Reading a Nanobody Interface on a Rieske Domain-Containing Protein

The surface that this binder covered was a mixed one: a greasy patch beside a run of acidic residues, with basic side chains between them. It belonged to a Rieske domain-containing protein from bacteria, and the binder was a nanobody, a single antibody domain that reaches its target mainly through three loops, CDR1, CDR2 and CDR3. Every structure and every effect on binding described here came from a structure prediction model and its scoring of the interface; nothing was measured.

Target sequence: MSVQFPLTNLLPNRGVAALLPGDVQVAVFRTSDDRVYALSNIDPFSRAAVMSRGIVGDRDGVPVAVSPMHKNAFDLRTGVCVDDPEVSLAVFPVRVDAGMVMVGAP

Starting binder sequence: EVQLQESGGGLVQAGGSLRLSCAASGRTSSISRTGWFRQAPGKEREFVAEIGWNGGKTYYADSVKGRFTISRDNAKNTVYLQMNSLKPEDTAVYYCAAKALFSKEYDYWGQGTQVTVSS

Here is the predicted structure of the unmutated complex.
Amino acid sequence: MSVQFPLTNLLPNRGVAALLPGDVQVAVFRTSDDRVYALSNIDPFSRAAVMSRGIVGDRDGVPVAVSPMHKNAFDLRTGVCVDDPEVSLAVFPVRVDAGMVMVGAP
Amino acid sequence: EVQLQESGGGLVQAGGSLRLSCAASGRTSSISRTGWFRQAPGKEREFVAEIGWNGGKTYYADSVKGRFTISRDNAKNTVYLQMNSLKPEDTAVYYCAAKALFSKEYDYWGQGTQVTVSS
Repeated sequence: MSVQFPLTNLLPNRGVAALLPGDVQVAVFRTSDDRVYALSNIDPFSRAAVMSRGIVGDRDGVPVAVSPMHKNAFDLRTGVCVDDPEVSLAVFPVRVDAGMVMVGAP
Repeated sequence: EVQLQESGGGLVQAGGSLRLSCAASGRTSSISRTGWFRQAPGKEREFVAEIGWNGGKTYYADSVKGRFTISRDNAKNTVYLQMNSLKPEDTAVYYCAAKALFSKEYDYWGQGTQVTVSS
């Protein structure tokens, strides 16, 4: 249960949306050190599918995605909101193989 | 290590205004939310206002809502509390406090600044 797309579609410090089977929307991010991360595309505060448009950044060594709606920051590794640790985004498996980003399957 | 320093307190007549500042120094990237508390003589410390690290969601105690405004200037690592329509019951020591990333508790505290509102 997975989707794949070329890494060239995902610029450094950017996010893209991907749709897994079952209408599961995932935001896939690439950090400047070329690591990739996948979180739910649904902002848990606004319920809008906007996380892929978020800003990729760093908070005290923690790689984060910042939602465009309410500017909440989420740890890219764990999905946990740095400002409200009781709130988190679902984390999805993701890897890069032979220039392809592969989302959703271990 | 994070240090917080309040300023802007003083004596003011009822109906007047003051603006408090809370300047953060040290490892300021480790701060998430910043807020203000106050403590009057013989009373427990009470929450006044809170603001997110990026100027996001704000929250106010009912007793100050509509009169006080919290804001921040990220370039200066400073949080402000604009206090309007001051009343004698606003007289207190005002403390700046901040939460670390991922913390539910206020981990850092300033020394406090006195606000005195005369009738």

Residues were numbered sequentially along each chain, so antibody numbering schemes do not apply. In the starting model, the binder's CDR3 covered the greasy part. Its Phe102 sat among the target's Val62, Asp75, Val80, Cys81 and Val82, and paired backbone to backbone with Val82, while Leu101 lay against Arg59 and Val82, and Lys104 formed a salt bridge with Glu86. CDR1 faced the acidic side: binder Arg27 and Ser29 both engaged target Asp60, and Arg33 reached the backbone of Asp83. CDR2 contributed less, with Trp53 on target Arg59 and Asn54 on Lys71. Each mutant below was compared with the reference, meaning the best design up to that point.

1. The opening mutant carried N54S, in CDR2. As far as binding the target went, this edit was predicted to be beneficial, and it became part of the reference. Asn54 had rested against the target's Lys71. The shorter Ser54 made only light contact with His70, Lys71 and Asp83. Both side chains are polar, and serine is the smaller, but the contacts had thinned rather than grown, so they do not explain the gain.

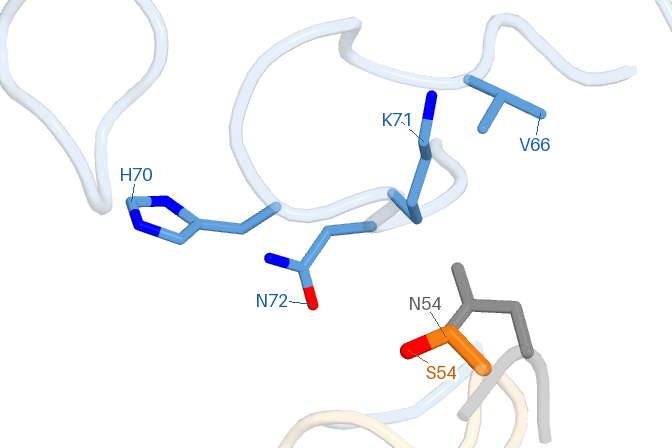
The N54S edit in close-up, with the old side chain in gray, the new one in orange, and target residues Val66, His70, Lys71 and Asn72 in blue. Dashes in these pictures mark polar contacts in a single prediction; some don't hold up in repeat predictions, and the text doesn't count them.

2. What was modeled next was G52W, also in CDR2, and it appeared to impair binding to the target severely, so the reference stayed as it was. Gly52 had made no steady contact with the target. With Trp52 in its place, the model no longer settled on a trustworthy arrangement of the two proteins, so there were no new contacts to interpret. Tryptophan is the bulkiest residue and glycine the smallest; one plausible reading is that this version of the binder had no comfortable place for the added bulk.

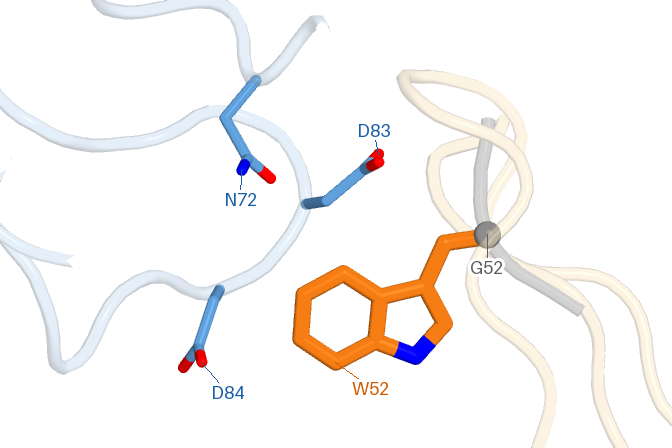
The G52W edit, laid onto the earlier design's pose, near target residues Asn72, Asp83 and Asp84.

3. The next mutant moved to CDR1 with S29N. This edit likely made the binder much looser than the reference, which was kept. Ser29 had been hydrogen-bonded to the target's Asp60 and lay close against it. With Asn29, the predicted complex lost its definition. Asparagine is still polar, but it is larger and has no hydroxyl group, so the inference is that polarity alone could not replace the small serine beside Asp60.

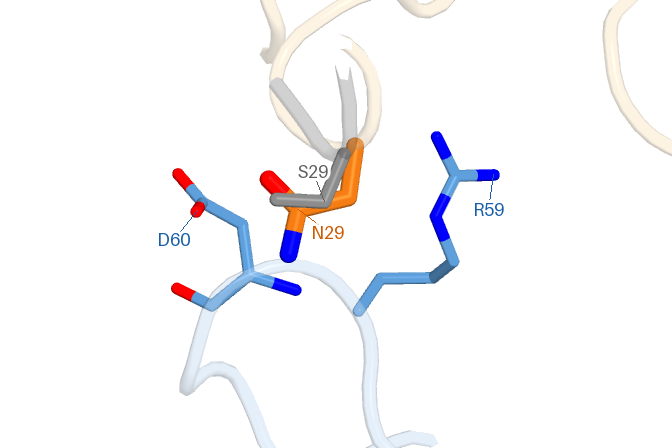
The S29N edit, laid onto the earlier design's pose, with target residues Arg59 and Asp60.

4. S32H changed another small CDR1 serine. Once it was introduced, the predicted interaction between binder and target weakened greatly, and the reference did not change. Ser32 had sat against the target's Asp83. His32 left the model without a dependable pose, so its own contacts could not be read. Histidine is considerably larger than serine, and the likeliest simple explanation is that the extra size was poorly tolerated there.

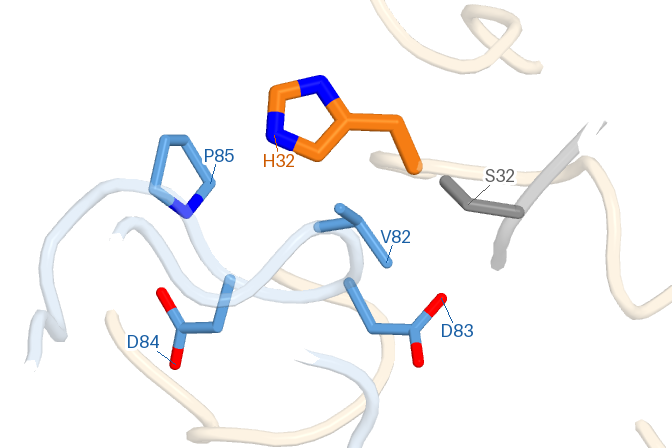
The S32H edit, with target residues Val82, Asp83, Asp84 and Pro85.

5. This mutant combined three edits: S29Y in CDR1, K57P in CDR2 and L101F in CDR3. Relative to the reference, predicted binding deteriorated sharply, and none of the three was kept. Ser29 had held Asp60, and Leu101 had covered Arg59 and Val82 on the target, whereas Lys57 had made no steady contact. No reliable pose survived. Tyrosine does carry a hydroxyl, but on a much larger side chain than serine's. Even so, the three changes came together, and the loss cannot be assigned to any one of them.

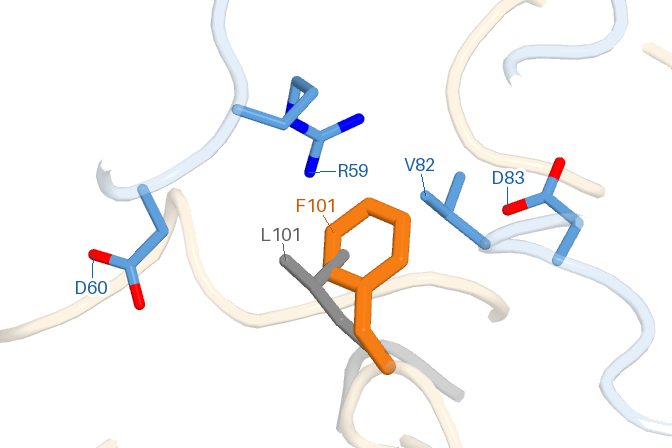
The L101F edit, laid onto the earlier design's pose, with target residues Arg59, Asp60, Val82 and Asp83.

6. In CDR2 came G56F, an edit in the binder predicted to strengthen binding to the target. It was carried forward, so the reference now held N54S and G56F. Gly56 had touched nothing steadily. Phe56 lay against the target's His70, giving CDR2 a contact it had lacked. Both side chains are aromatic, and the added contact between them probably accounts for at least part of the gain.

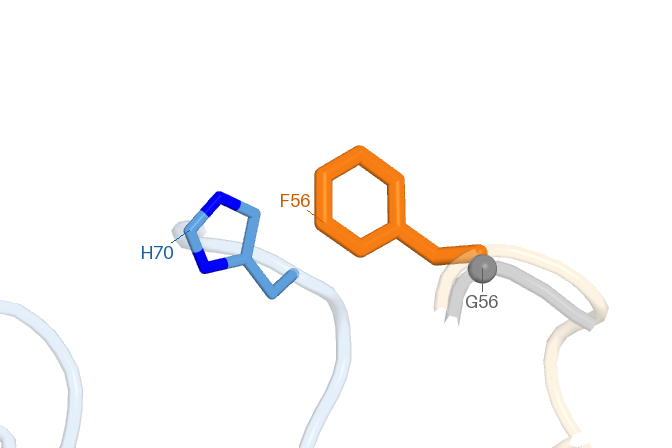
The G56F edit, with target residue His70.

7. F102V altered the middle of CDR3. As far as binding the target went, it was predicted to be strongly detrimental, and Phe102 remained in the reference. That phenylalanine had been in contact with target Val62, Asp75, Val80 and Val82, and its backbone had paired with that of Val82. With Val102, the model lost its confident pose. Valine is also greasy, but it is smaller and has no ring, so it probably filled the same patch poorly.

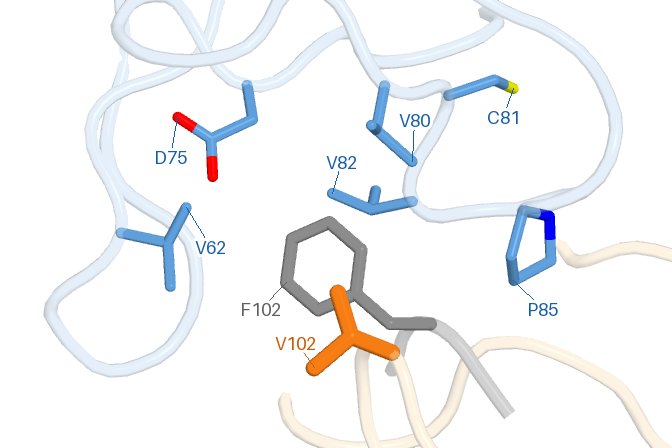
The F102V edit, with target residues Val62, Asp75, Val80, Cys81, Val82 and Pro85.

8. What was modeled here was S29D, back in CDR1, and it appeared to impair binding to the target badly. The reference was unchanged. Ser29 had donated its small polar side chain to a close contact with the target's Asp60; Asp29 left no arrangement the model could trust. Aspartate normally carries a negative charge, as does Asp60, so repulsion between them is a reasonable inference.

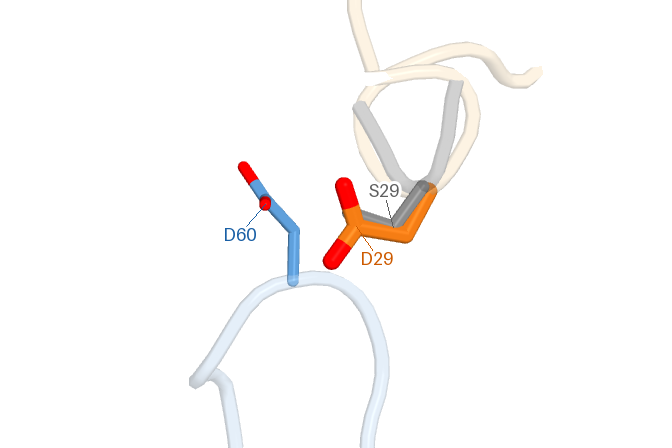
The S29D edit, laid onto the earlier design's pose, with target residue Asp60.

9. F102M tried a long, flexible, greasy side chain at the CDR3 position. It likely made the binder far looser than the reference, which kept its phenylalanine. This time there were contacts to compare. Met102 still touched the target's Asp75 and Val82 and kept the backbone pairing with Val82, but contact with Val62 and Val80 was gone. Elsewhere in CDR3, Leu101 gained contact with Val82, while Lys104 lost its salt bridge with Glu86. Methionine has no aromatic ring, and its narrower coverage of the patch may explain the loss.

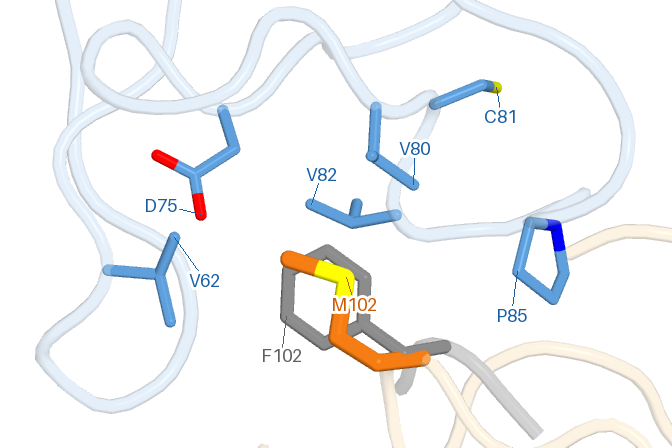
The F102M edit, with target residues Val62, Asp75, Val80, Cys81, Val82 and Pro85.

10. Three edits came together in the next mutant: S29F in CDR1, with K99R and F102L in CDR3. Once they were introduced, the predicted interaction between binder and target weakened severely, and all three were dropped. Ser29 had engaged Asp60 and Phe102 had covered the valine-rich patch, while Lys99 had no steady target contact. No confident arrangement remained. S29F replaced a small polar group with a large greasy one, and F102L removed a ring, but this mutant alone could not separate their effects.

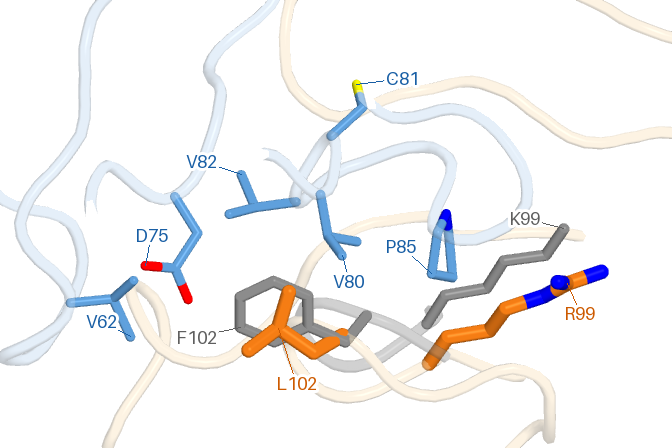
The F102L and K99R edits, with target residues Val62, Asp75, Val80, Cys81, Val82 and Pro85.

11. For K104I, near the end of CDR3, predicted binding relative to the reference persisted essentially unchanged, and the reference kept its lysine. Lys104 had lain against the target's Pro85 and Glu86 and formed a salt bridge with Glu86. Ile104, which has no charge, gave up that bridge and only grazed the same two residues. The inference is that this charge pair, though sensible on paper, contributed little to the predicted binding.

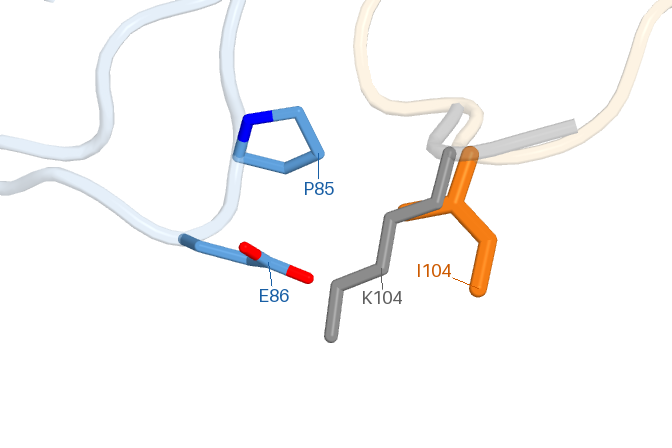
The K104I edit, with target residues Pro85 and Glu86.

12. At the center of CDR3, F102L was now tested on its own: an edit in the binder predicted to weaken binding to the target greatly. Phe102 stayed. Its contacts with Val62, Asp75, Val80 and Val82 could not be followed into the mutant, because Leu102 left no dependable pose. Leucine is greasy and fairly large, but it is not aromatic, so the missing ring is the likely cause. The result also showed that F102L by itself was enough to produce a large loss, without S29F or K99R.

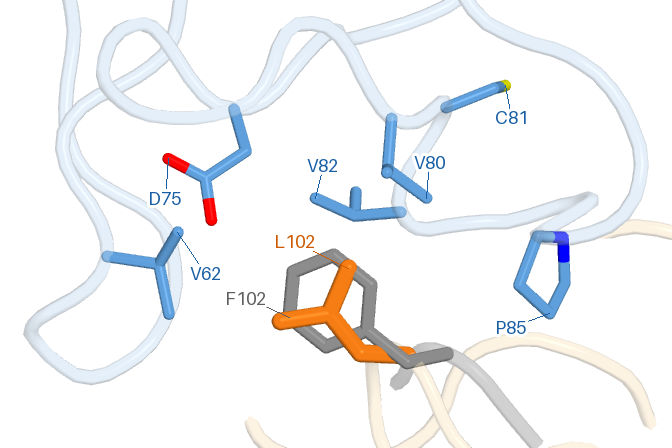
The F102L edit, with target residues Val62, Asp75, Val80, Cys81, Val82 and Pro85.

13. D107K reversed a charge at the far end of CDR3. As far as binding the target went, it was predicted to be neutral, and the reference was not altered. Asp107 had made no steady contact with the target, and neither did Lys107. With nothing from the target close by, even a full change of charge had little to act on.

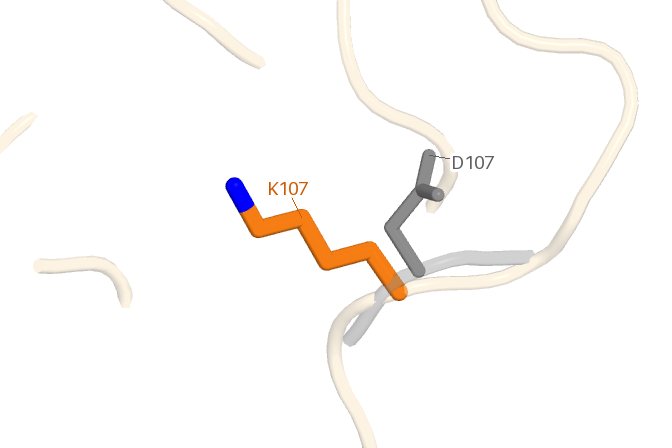
The D107K edit, with no target residue close enough to be drawn.

14. What was modeled here was G52W once more, now on a reference that already contained Phe56, and it appeared to enhance binding to the target. It was carried forward alongside N54S and G56F. Trp52 now met the target's Phe45, Asn72, Asp83 and Asp84, where Gly52 had touched nothing. In CDR1, Ser29 added a backbone hydrogen bond to Arg59 and a side-chain one to the backbone of Asp60, and Ser30 came to rest against Asp60. Phe56 was the only difference from the earlier reference, so it probably helped make room for the tryptophan, though the contacts do not show how.

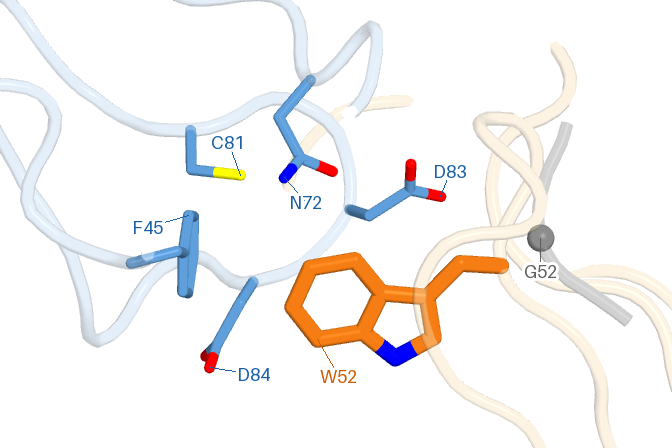
The G52W edit, with target residues Phe45, Asn72, Cys81, Asp83 and Asp84.

15. The next mutant joined S32P and R33E in CDR1 with F56I in CDR2. Together they likely made the binder much looser than the reference, and none was retained. Ser32 had touched the target's Val82 and Asp83. Arg33 had bonded with Asp83 and formed a salt bridge with Asp84, and Phe56 had spread over Phe45, His70 and Asn72. No reliable pose was left. Glutamate would place a negative charge near two acidic residues, a likely problem, but the separate contributions remain unknown.

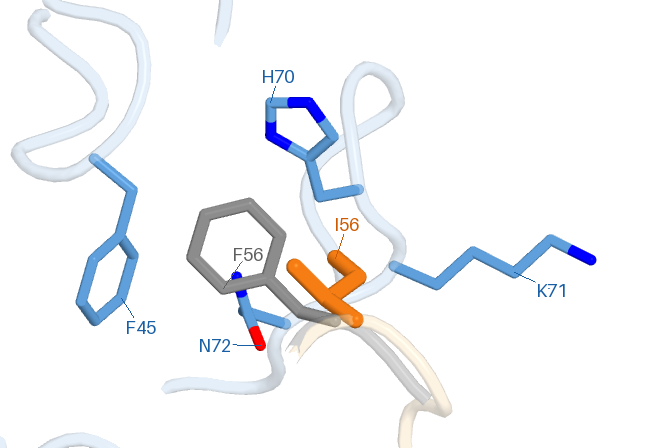
The F56I edit, laid onto the earlier design's pose, with target residues Phe45, His70, Lys71 and Asn72.

16. Another triple followed: S30R in CDR1, W53Y in CDR2 and D107A in CDR3. Once these were introduced, the predicted interaction between binder and target strengthened, and all three entered the reference. Arg30 kept Ser30's contact with the target's Asp60 and added a salt bridge to it. Tyr53 preserved what Trp53 had done, lying on Arg59 with a backbone hydrogen bond to Asp83, and residue 107 still touched nothing. Ser29 lost its backbone bond to Arg59. The new pairing of opposite charges is the clearest candidate for the gain, but no mutant isolated it.

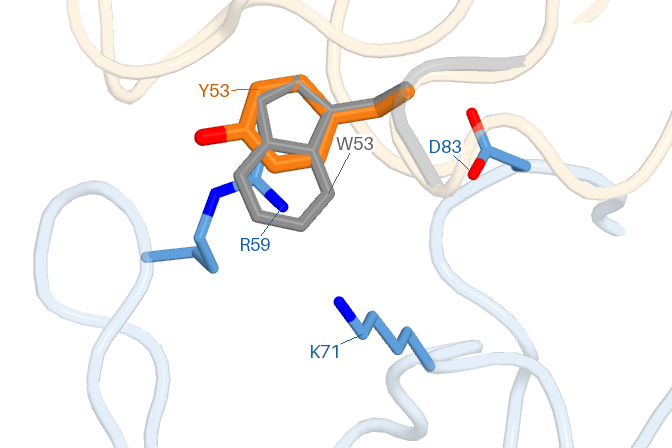
The W53Y edit, with target residues Arg59, Lys71 and Asp83.

17. Three CDR1 edits came next: R27H, S29T and R30H. Relative to the reference, predicted binding deteriorated, plainly though not drastically, and the reference stood. Both arginines had formed salt bridges with the target's Asp60. His27 only brushed it, and His30 kept a hydrogen bond and close contact but no salt bridge. Thr29 held the backbone of Asp60, bonded through its own backbone to Arg59, and lost the bond to Asp60's side chain. Histidine is charged only part of the time near neutral pH, so weaker charge pairing is a fair inference for the group as a whole.

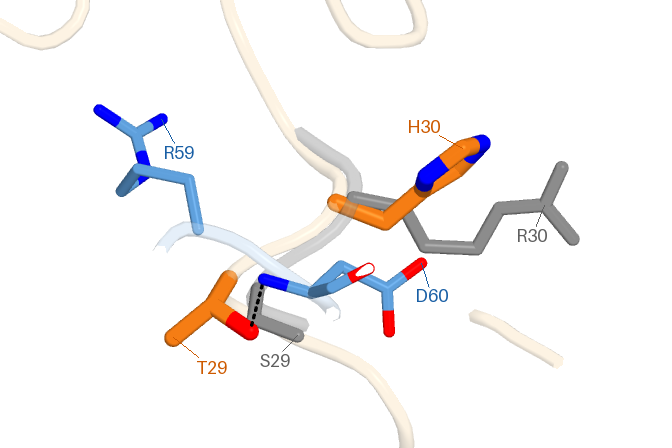
The S29T and R30H edits, with target residues Arg59 and Asp60.

18. In CDR2 there was Y53G, an edit in the binder predicted to leave binding to the target about as it was, and Tyr53 was kept. Gly53 gave up the contact with the target's Arg59 but retained the hydrogen bond to Asp83, which came from the backbone. Around it, Ser29 gained contact and a backbone bond with Arg59 but lost its bond to Asp60's side chain; Leu101 gained contact with Val82, and Arg33 lost its backbone bond to Asp83. These gains and losses may roughly have cancelled out.

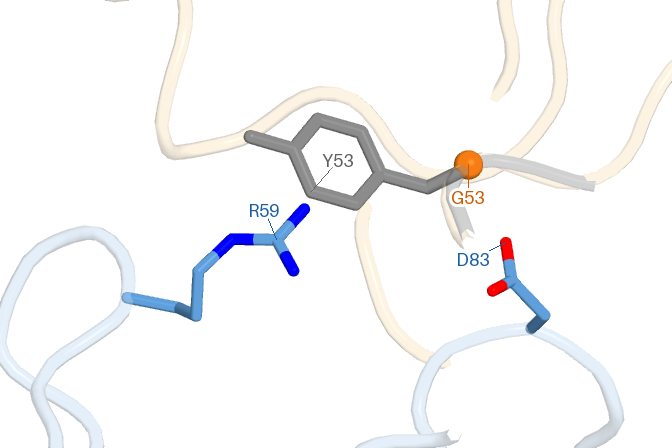
The Y53G edit, with target residues Arg59 and Asp83.

The best design overall was therefore the reference from mutant 16, carrying N54S, G56F, G52W, S30R, W53Y and D107A. It was predicted to bind far better than the starting binder, with a confidently modeled interface.

Final binder sequence: EVQLQESGGGLVQAGGSLRLSCAASGRTSRISRTGWFRQAPGKEREFVAEIWYSGFKTYYADSVKGRFTISRDNAKNTVYLQMNSLKPEDTAVYYCAAKALFSKEYAYWGQGTQVTVSS

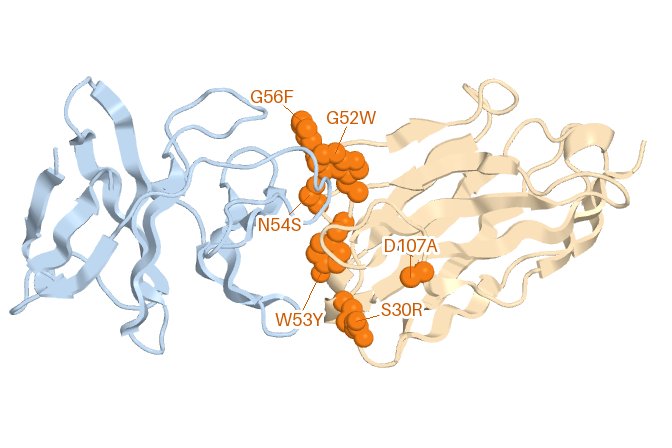
The whole final complex, with the target in pale blue, the binder in pale orange, and side chains that differ from the start shown as orange spheres.

What did this target want from a binder, then? Above all, the predictions favored an aromatic phenylalanine at binder position 102, set against target Val62, Asp75, Val80, Cys81 and Val82; valine, leucine and methionine each cost a great deal there. Around target Asp60 they favored a small serine at position 29. Asparagine and aspartate failed on their own, while tyrosine, phenylalanine and threonine appeared only in losing combinations. Arginines at positions 27 and 30 suited the same acidic spot, although their individual shares were never separated. Serine at position 32 was better left small, since histidine was costly, and proline was tried only in a losing group. Arginine at position 33 matched the acidic Asp83, with its replacement by glutamate likewise seen only in company.

In CDR2, the predictions favored aromatic residues at positions 52 and 56, reaching target Phe45, His70 and Asn72, with the tryptophan helpful only once Phe56 was present. Serine at position 54 was also favored, for reasons the contacts left open. Positions 53, 104 and 107 looked forgiving, as single edits there changed little. The general advice that the predictions support is to keep the ring in the greasy patch, bring positive charge to the acidic residues, avoid bulk or negative charge beside Asp60, and retest a failed edit when its surroundings change.